Side-chain chemistry at a nanobody interface with a Bacillus DUF2750 protein

An acidic surface poses a particular problem for a binder: its carboxylates are well solvated, and covering them is costly unless new interactions replace the displaced water. The site examined here, on a DUF2750 domain-containing protein from Bacillus, combined such groups with aromatic and nonpolar residues across a helical face and the adjoining strands and loops. Variants of a nanobody (VHH) were ranked against it, each compared with the best design so far, called the baseline. All structures and binding effects were computed, not measured in the laboratory.

Target sequence: MNEKELEMTLKLDPEKRYRYFIKKVVDYEEVWSLSNDKGWAISEDDNGTIQLHFWPTEEHAKQCSIEKWKGTYPESISLEDFVENWLPGMLEDKVGISIFFNNIDSVSIPISQVLSDIKDELENY

Starting nanobody: QLQLVESGGGLVQAGGSMRLSCAASRNIVSSEVGWHRQAPGKQRELVAKIKRGKTYYADSVKGRFTISRDNTKNTVYLQMNSLKVEDTAVYYCAAFIPWLRETYWGQGTQVTVSS

Predicted structure:
């Protein structure tokens, strides 16, 4: 991914970043998060619910390895593992999902909607 | 709150066969699932693991043990053939939950191989 695409996509509004995420992870068949030897990059919502964060590319995730997530590194998850294991298991464990954080905002959306949108996009291939 | 329940253990003569089952309380299709064992006075050791069809076996059991799964039943199996007295141990099922970075363990099932 070139520098111009990276900069442009980071500036998209949340709805467009979500759509870009769905298309990119289905196209590349992988999803990115941030991790270190202690765990995954997380945040808490106002109710204390733990949220995990995912990005469409390594470069997008790398941009957020700052401040509270300094020292994390991008780690990929296959799309199949994400859809068949991560998302269903996170739903069961009541862990939230946050998509394409750009150091300003992100998309928080029901996991069931993410699963549905990935399934729909997969039908285009 | 993943729960794992092992079954199928018991007493078997050396040279015999036995199949262990690990039933999970939810879908573990893509989860990394392993069988570990602990013999008296020894540390728990990995015996076999499976993720998505890729398998690993400890050298001591290669060619004798086979790990497999039935995704329709959320169950992982350990087929143990050509059993030796040295295989006597409590066998534990373990599943790694990546979004929690946690390993969940069953209660174990005793396998005793008599000479």
């Amino acid at each position: 991914m070139n520098e111009k695409e990276l900069e442009m996509t980071l500036k998209l509004d949340p709805e467009k970043r979500y759509r870009y995420f769905i298309k990119k992870v289905v196209d590349y068949e992988e999803v990115w998060s941030l991790s270190n030897d202690k765990g995954w990059a997380i945040s808490e919502d106002d109710n204390g619910t733990i949220q995990l964060h995912f990005w469409p590319t390594e470069e997008h995730a790398k941009q957020c390895s700052i401040e509270k997530w300094k020292g994390t590194y991008p780690e990929s998850i296959s799309l199949e593992d994400f859809v068949e294991n991560w998302l269903p298991g996170m739903l069961e464990d009541k862990v939230g999902i946050s998509i394409f954080f750009n150091n300003i905002d992100s998309v928080s959306i029901p996991i069931s909607q993410v699963l549905s949108d990935i399934k729909d996009e997969l039908e285009n291939y | 709150q993943l729960q794992l329940v092992e079954s199928g253990g018991g007493l078997v003569q050396a040279g015999g066969s036995m199949r262990l089952s690990c039933a999970a309380s939810r879908n573990i299709v893509s989860s990394e699932v392993g069988w570990h064992r602990q013999a008296p006075g020894k540390q728990r050791e990995l015996v076999a693991k499976i993720k998505r069809g890729k398998t690993y076996y400890a050298d001591s059991v290669k060619g004798r043990f086979t790990i497999s799964r039935d995704n329709t039943k959320n169950t992982v199996y350990l087929q143990m053939n050509s059993l030796k007295v040295e295989d006597t141990a409590v066998y534990y099922c373990a599943a790694f939950i990546p979004w929690l970075r946690e390993t969940y363990w069953g209660q174990g099932t005793q396998v005793t191989v008599s000479s």

Residues were numbered sequentially along each chain, not by an antibody scheme, and every swap was in the binder. In the starting CDR1, Arg26 lay against target Glu92 and formed a salt bridge with Asp93, Ser30 touched target Asp81 and Asn85, and Ser31 hydrogen-bonded to that asparagine. In CDR2, Lys51 paired with target Asp81, and Arg52 with target Glu80 and Asp81. In CDR3, Pro98 met target Trp40 and Trp86, Trp99 rested on the helical face, and Arg101 reached across target Gly39 and Trp40 to Glu75.

1. Arg26Phe gave far poorer predicted binding, and the starting design remained the baseline. Arginine had contacted target Glu92 and Asp93, whereas the variant could not be placed on the target with confidence. A wholly nonpolar ring may have been a poor neighbour for these carboxylates, although the loss of the salt bridge was not necessarily the cause.

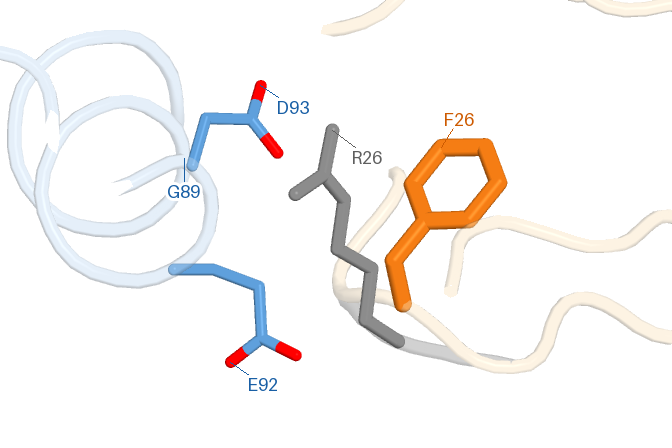
Arg26Phe overlaid on the earlier pose, with the old side chain gray, the new one orange, and target Gly89, Glu92 and Asp93 blue. In every panel, a dashed line is a polar contact in that particular model; the discussion ignores those that don't recur across predictions.

2. With Arg101Lys, modelled binding improved relative to the baseline, and the swap was carried forward. Lysine, like arginine, lay along target Gly39 and Trp40 and formed a salt bridge with Glu75. A flexible hydrocarbon stem ending in a positive charge appeared to suit this patch, but the unchanged contacts did not explain the preference for lysine.

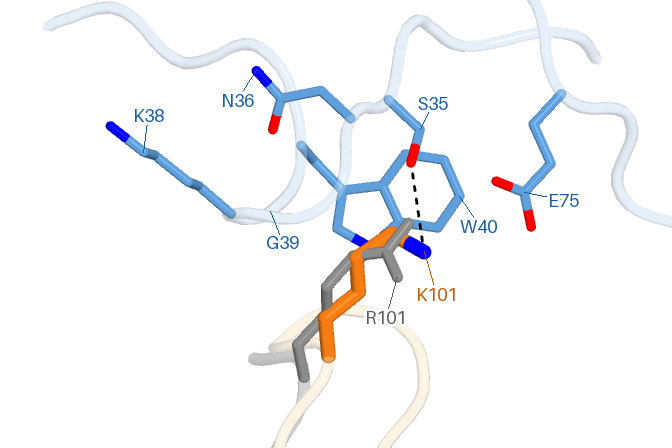
Arg101Lys beside target Ser35, Gly39, Trp40 and Glu75.

3. The Lys51Tyr variant's predicted affinity was roughly maintained, and the swap was not adopted. Lys51 had no steady contact in the current baseline, while tyrosine hydrogen-bonded to target Asp81. Elsewhere, binder Arg52 gained packing against target Glu80 and binder Trp99 lost it against target Asn85, so gains and losses may have cancelled.

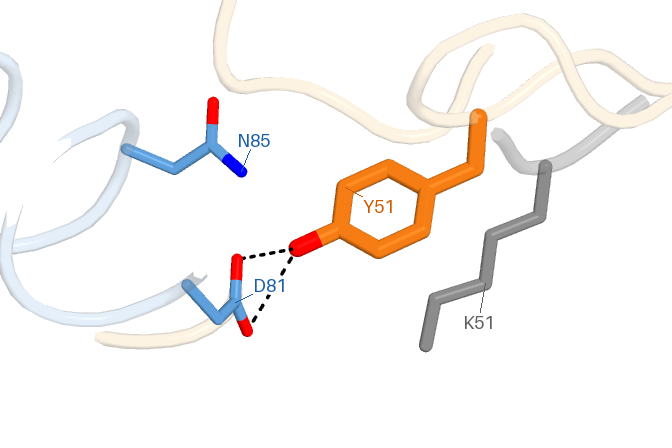
Lys51Tyr with target Asp81 and Asn85.

4. The computed verdict on Trp99Thr was greatly reduced binding, so tryptophan stayed. Its indole had covered target Asn85, Trp86, Gly89 and Met90 and hydrogen-bonded to Asp93; with threonine, no reliable pose emerged. A helical glycine leaves room for a broad ring to lie close, and threonine was probably too small to fill that space.

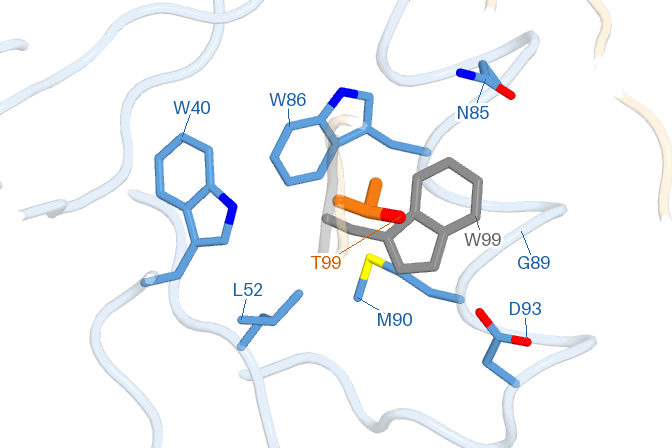
Trp99Thr overlaid on the earlier pose, among target Asn85, Trp86, Gly89, Met90 and Asp93.

5. For the Ser30His variant, binding was predicted to be stronger than that of the baseline, which it replaced. Serine had touched only target Asn85. Histidine hydrogen-bonded to that residue and to the Glu84 backbone, and packed against Asn85, Pro88 and Gly89, suggesting that a polar ring made fuller use of the helix. Binder Trp99 also gained packing against target Asp93, while binder Arg52 lost its salt bridge to Asp81.

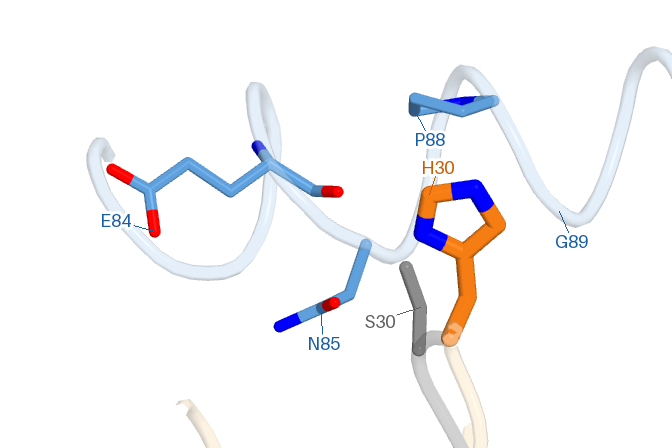
Ser30His near target Glu84, Asn85, Pro88 and Gly89, with the old binder overlaid on the new pose.

6. Arg26His/Pro98Leu resulted in poorer modelled binding and was set aside. His26 made no lasting contact where arginine had paired with target Asp93. Leu98 preserved proline's backbone hydrogen bond to target Trp40 and its packing against Trp86. The visible loss was therefore at position 26, but neither swap was tested alone.

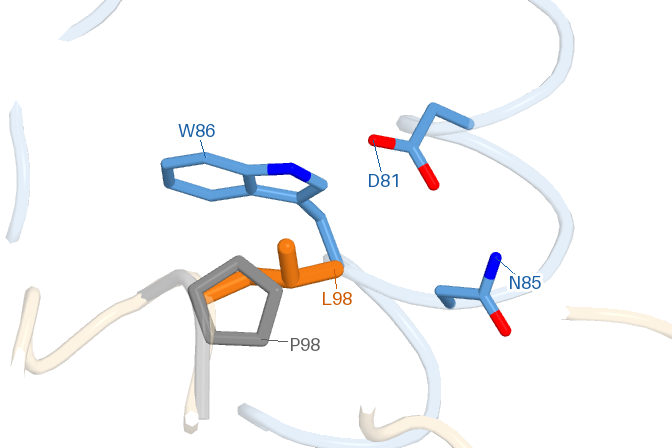
Pro98Leu with target Asp81, Asn85 and Trp86.

7. With Val29Tyr, predicted binding persisted essentially unchanged, and the baseline was retained. Valine had only grazed target Asn85, and tyrosine found no steady partner, as might be expected at the margin of an interface. Binder Arg52 gained a salt bridge to target Glu80, while binder Trp99 lost packing against Asp93.

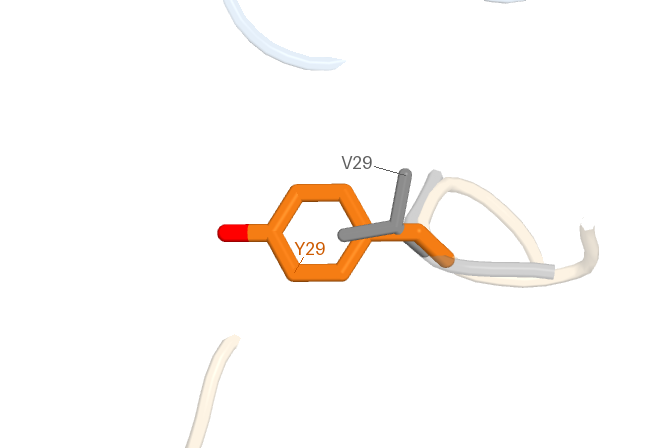
Val29Tyr, with no target residue near enough to be drawn.

8. The His30Tyr/Arg52Gly variant's computed affinity decreased, and neither swap was kept. The binder adopted a different pose. In place of histidine's contacts around target Asn85, Tyr30 packed against Trp86, Gly89, Met90 and Asp93, made a backbone hydrogen bond to Trp40, and hydrogen-bonded to Asp93 and the Gly89 backbone. Arg52 had hydrogen-bonded to target Ser78 and rested on Asp81, whereas glycine merely brushed Trp40 and Glu75. Tyrosine thus occupied the patch that binder Trp99 used in the baseline, perhaps less effectively, though neither swap could be blamed individually.

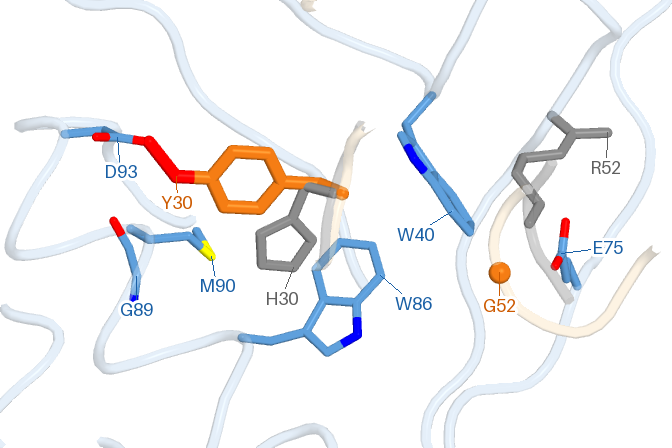
His30Tyr/Arg52Gly near target Trp40, Glu75, Trp86 and Asp93, with the old binder overlaid on the new pose.

9. The verdict on Val29Ile was essentially unchanged binding in the model, and valine stayed. Both side chains made only glancing contact with target Asn85, so the additional carbon apparently had little to engage.

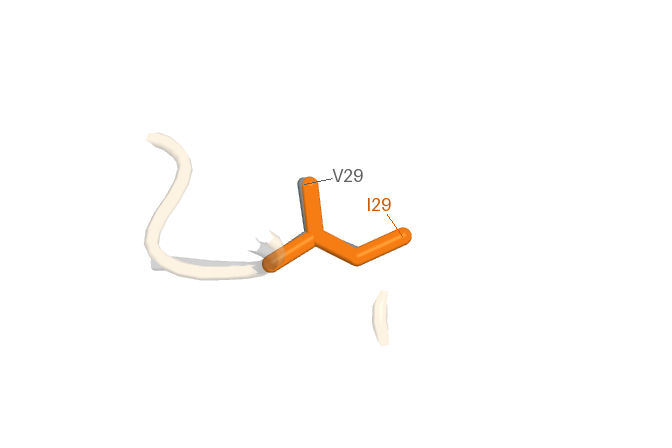
Val29Ile, with no target residue within drawing distance.

10. Binding of the Arg52Asp variant was predicted to be stronger than that of the baseline, and the swap was carried forward. Arginine's hydrogen bond to target Ser78 and packing against Asp81 gave way to a hydrogen bond with Asn85. The new carboxylate also lay close to target Asp81 and Glu84, which would ordinarily be unfavourable, and binder His30 lost contact with Gly89. The shorter side chain and new hydrogen bond may have compensated, but the contacts explained the result only partly.

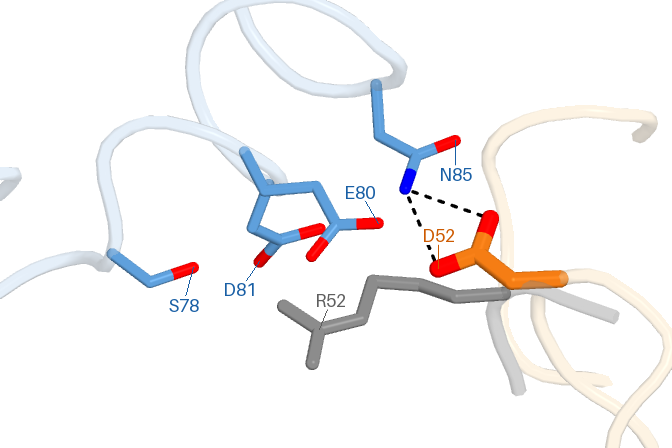
Arg52Asp with target Ser78, Glu80, Asp81 and Asn85.

11. Val29His/His30Ile produced far poorer predicted binding and was not retained. His29 packed against target Asn85 and Pro88, where valine had scarcely reached, but Ile30 kept none of histidine's packing or hydrogen bonds. Binder Arg26 and Asn27 gained contacts with target Glu92, while Lys51 lost the salt bridge to Asp81 that it had in this baseline, and Asp52 no longer lay near target Asp81 and Glu84. Packing from position 29 seemingly could not replace the polar contacts from position 30.

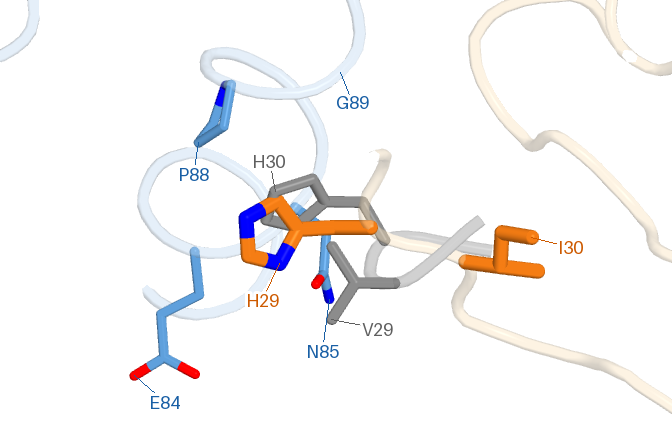
Val29His/His30Ile with target Glu84, Asn85, Pro88 and Gly89.

12. With His30Leu/Pro98Phe, modelled binding deteriorated sharply, leaving the baseline in place. No dependable pose was found. Leucine could not supply histidine's hydrogen bonds to target Glu84 and Asn85, and phenylalanine may have crowded proline's site beside target Trp40 and Trp86. Either swap, or both, could have been responsible.

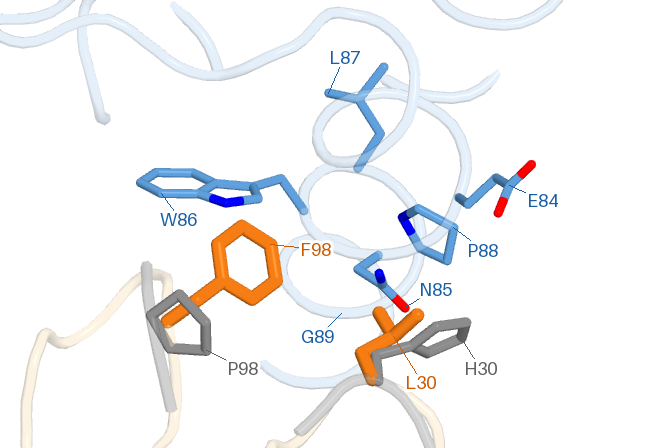
His30Leu/Pro98Phe overlaid on the earlier pose, along target Glu84 to Gly89.

13. The Pro98Tyr/Lys101Asn variant's predicted affinity decreased greatly, and the baseline stood. Pro98 had engaged target Trp40 and Trp86, while Lys101 had hydrogen-bonded to target Ser35, lain on Gly39 and Trp40, and paired with Glu75. The variant's placement was uncertain. Asparagine lacks lysine's reach and charge, and tyrosine is much bulkier than proline, so both were plausible causes.

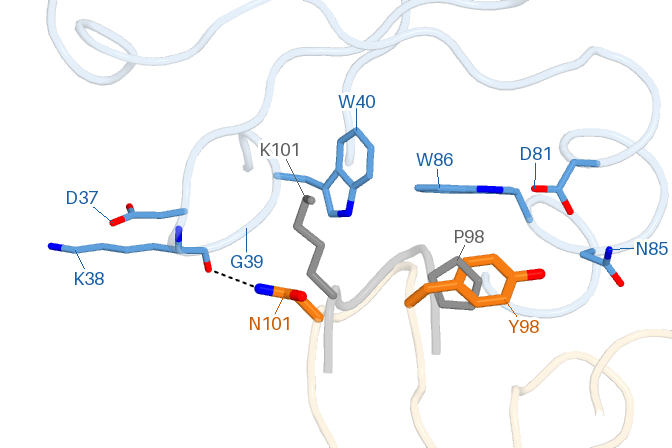
Pro98Tyr/Lys101Asn with target Gly39, Trp40, Asp81, Asn85 and Trp86.

14. The computed verdict on His30Asp was severely reduced binding, so histidine stayed. Its hydrogen bonds and packing along the helix were replaced by a negative charge near target Asp81 and Glu84. Binder Arg26 gained packing and a salt bridge with target Glu92, but Lys51 lost its bridge to Asp81, and Asp52 no longer sat near those two acids at positions 81 and 84. Repulsion and the loss of the ring probably both contributed.

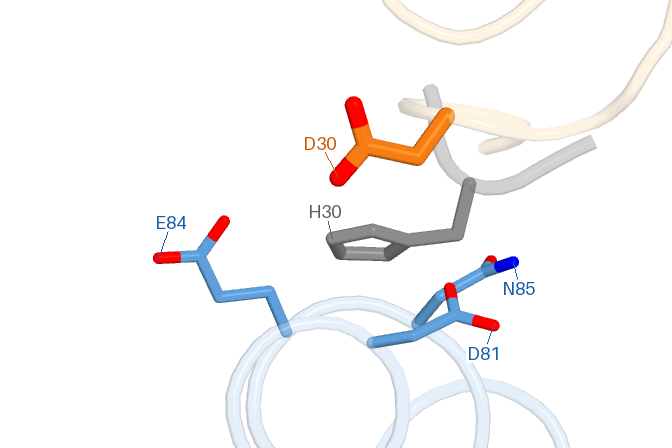
His30Asp near target Asp81, Glu84 and Asn85, with the old binder overlaid on the new pose.

15. The Arg26Gln/Lys51Tyr variant was expected to bind more strongly than the baseline, and both swaps were carried forward. Gln26 gave up the salt bridge to target Asp93 without finding another partner, indicating that this bridge was dispensable here. Tyr51 exchanged lysine's bridge to target Asp81 for a hydrogen bond and packed against Asp81 and Asn85. Binder Asp52 now approached target Glu80 instead of Glu84, and Trp99 lost contact with Asn85. Because Lys51Tyr alone had been neutral in an earlier baseline, the gain could not be assigned to either swap.

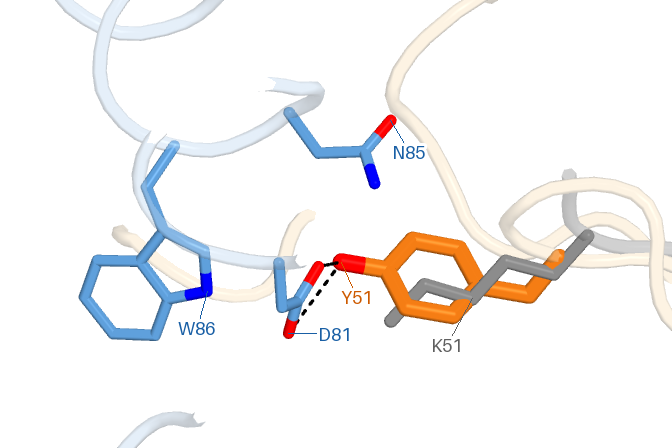
Lys51Tyr with target Asp81, Asn85 and Trp86.

16. Val29Leu left predicted binding largely unaffected and was not adopted. Valine's faint contact with target Asn85 disappeared, and leucine formed no steady one. As with tyrosine and isoleucine, the position appeared to contribute little.

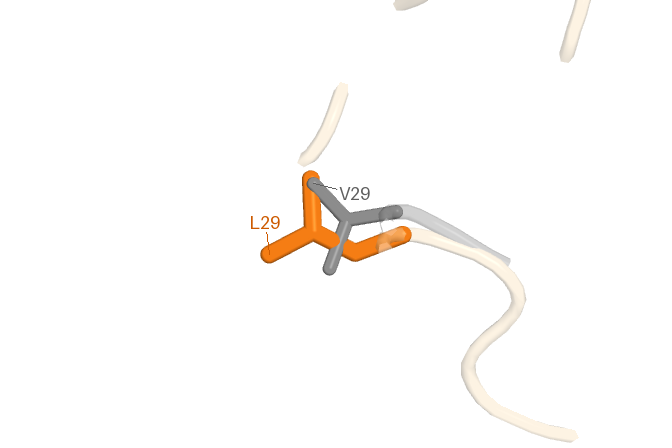
Val29Leu, with no target residue close enough to appear.

17. With Pro98Val/Trp99Gln, computed binding deteriorated greatly, and the baseline was kept. Proline had contacted target Trp40 and Trp86, and tryptophan had spanned Trp86, Gly89, Met90 and Asp93; without them, no trustworthy pose was obtained. Loss of the indole was a likely cause given Trp99Thr, although valine may have added to the effect.

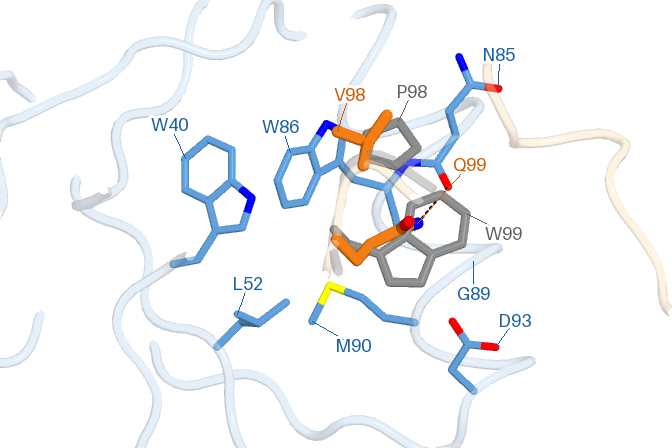
Pro98Val/Trp99Gln with target Trp40, Trp86, Gly89, Met90 and Asp93.

18. The His30Tyr/Ser31Leu variant's predicted affinity increased, and both swaps were kept. Tyrosine lacked histidine's hydrogen bonds but extended its packing from target Asn85 and Pro88 to Gly89 and Glu92. Neither serine nor leucine at binder position 31 made a steady contact. Broader coverage of the helix was a plausible explanation, but an indirect effect of leucine could not be excluded, and Tyr30 had fared worse alongside Arg52Gly in a different pose.

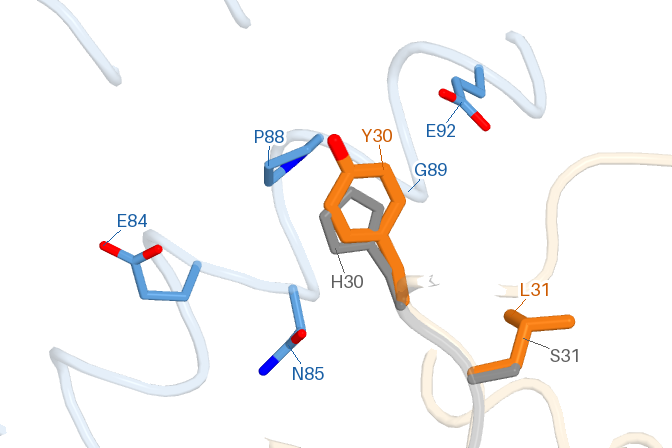
His30Tyr/Ser31Leu with target Glu84, Asn85, Pro88, Gly89 and Glu92.

The best design overall carried Arg26Gln/Ser30Tyr/Ser31Leu/Lys51Tyr/Arg52Asp/Arg101Lys. It was predicted to bind far better than the starting nanobody, and its interface was modelled with confidence.

Final nanobody: QLQLVESGGGLVQAGGSMRLSCAASQNIVYLEVGWHRQAPGKQRELVAKIYDGKTYYADSVKGRFTISRDNTKNTVYLQMNSLKVEDTAVYYCAAFIPWLKETYWGQGTQVTVSS

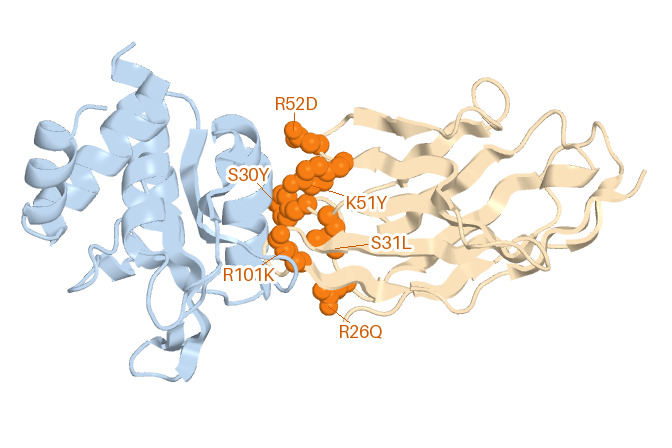
The whole final complex, with the target pale blue, the binder pale orange, and side chains that differ from the start as orange spheres.

Taken together, the predictions favoured an interface anchored by CDR3. Binder position 99 called for tryptophan, lying over target Trp86, Gly89 and Met90 and hydrogen-bonding to Asp93. Position 101 suited a long cationic side chain, preferably lysine, reaching past target Trp40 to Glu75. Proline was the safest choice at position 98, although its replacements were only examined alongside other swaps.

Along the helix, the predictions favoured a ring bearing a polar group, histidine or tyrosine, at binder position 30, against target Asn85 and Pro88. In CDR2, the best combination used Tyr51 and Asp52 to hydrogen-bond to target Asp81 and Asn85, respectively, while Asn27 in CDR1 hydrogen-bonded to target Glu92. Binder position 29 was indifferent to the single swaps tried, and position 26 accepted glutamine in the company of Tyr51.

The predictions argued against removing the indole at binder position 99, placing phenylalanine at 26 or aspartate at 30, and, less certainly, using aliphatic residues at 30 or aromatic ones at 98. Despite the site's acidity, they favoured close ring packing and well-placed hydrogen bonds over matching every carboxylate with a positive charge.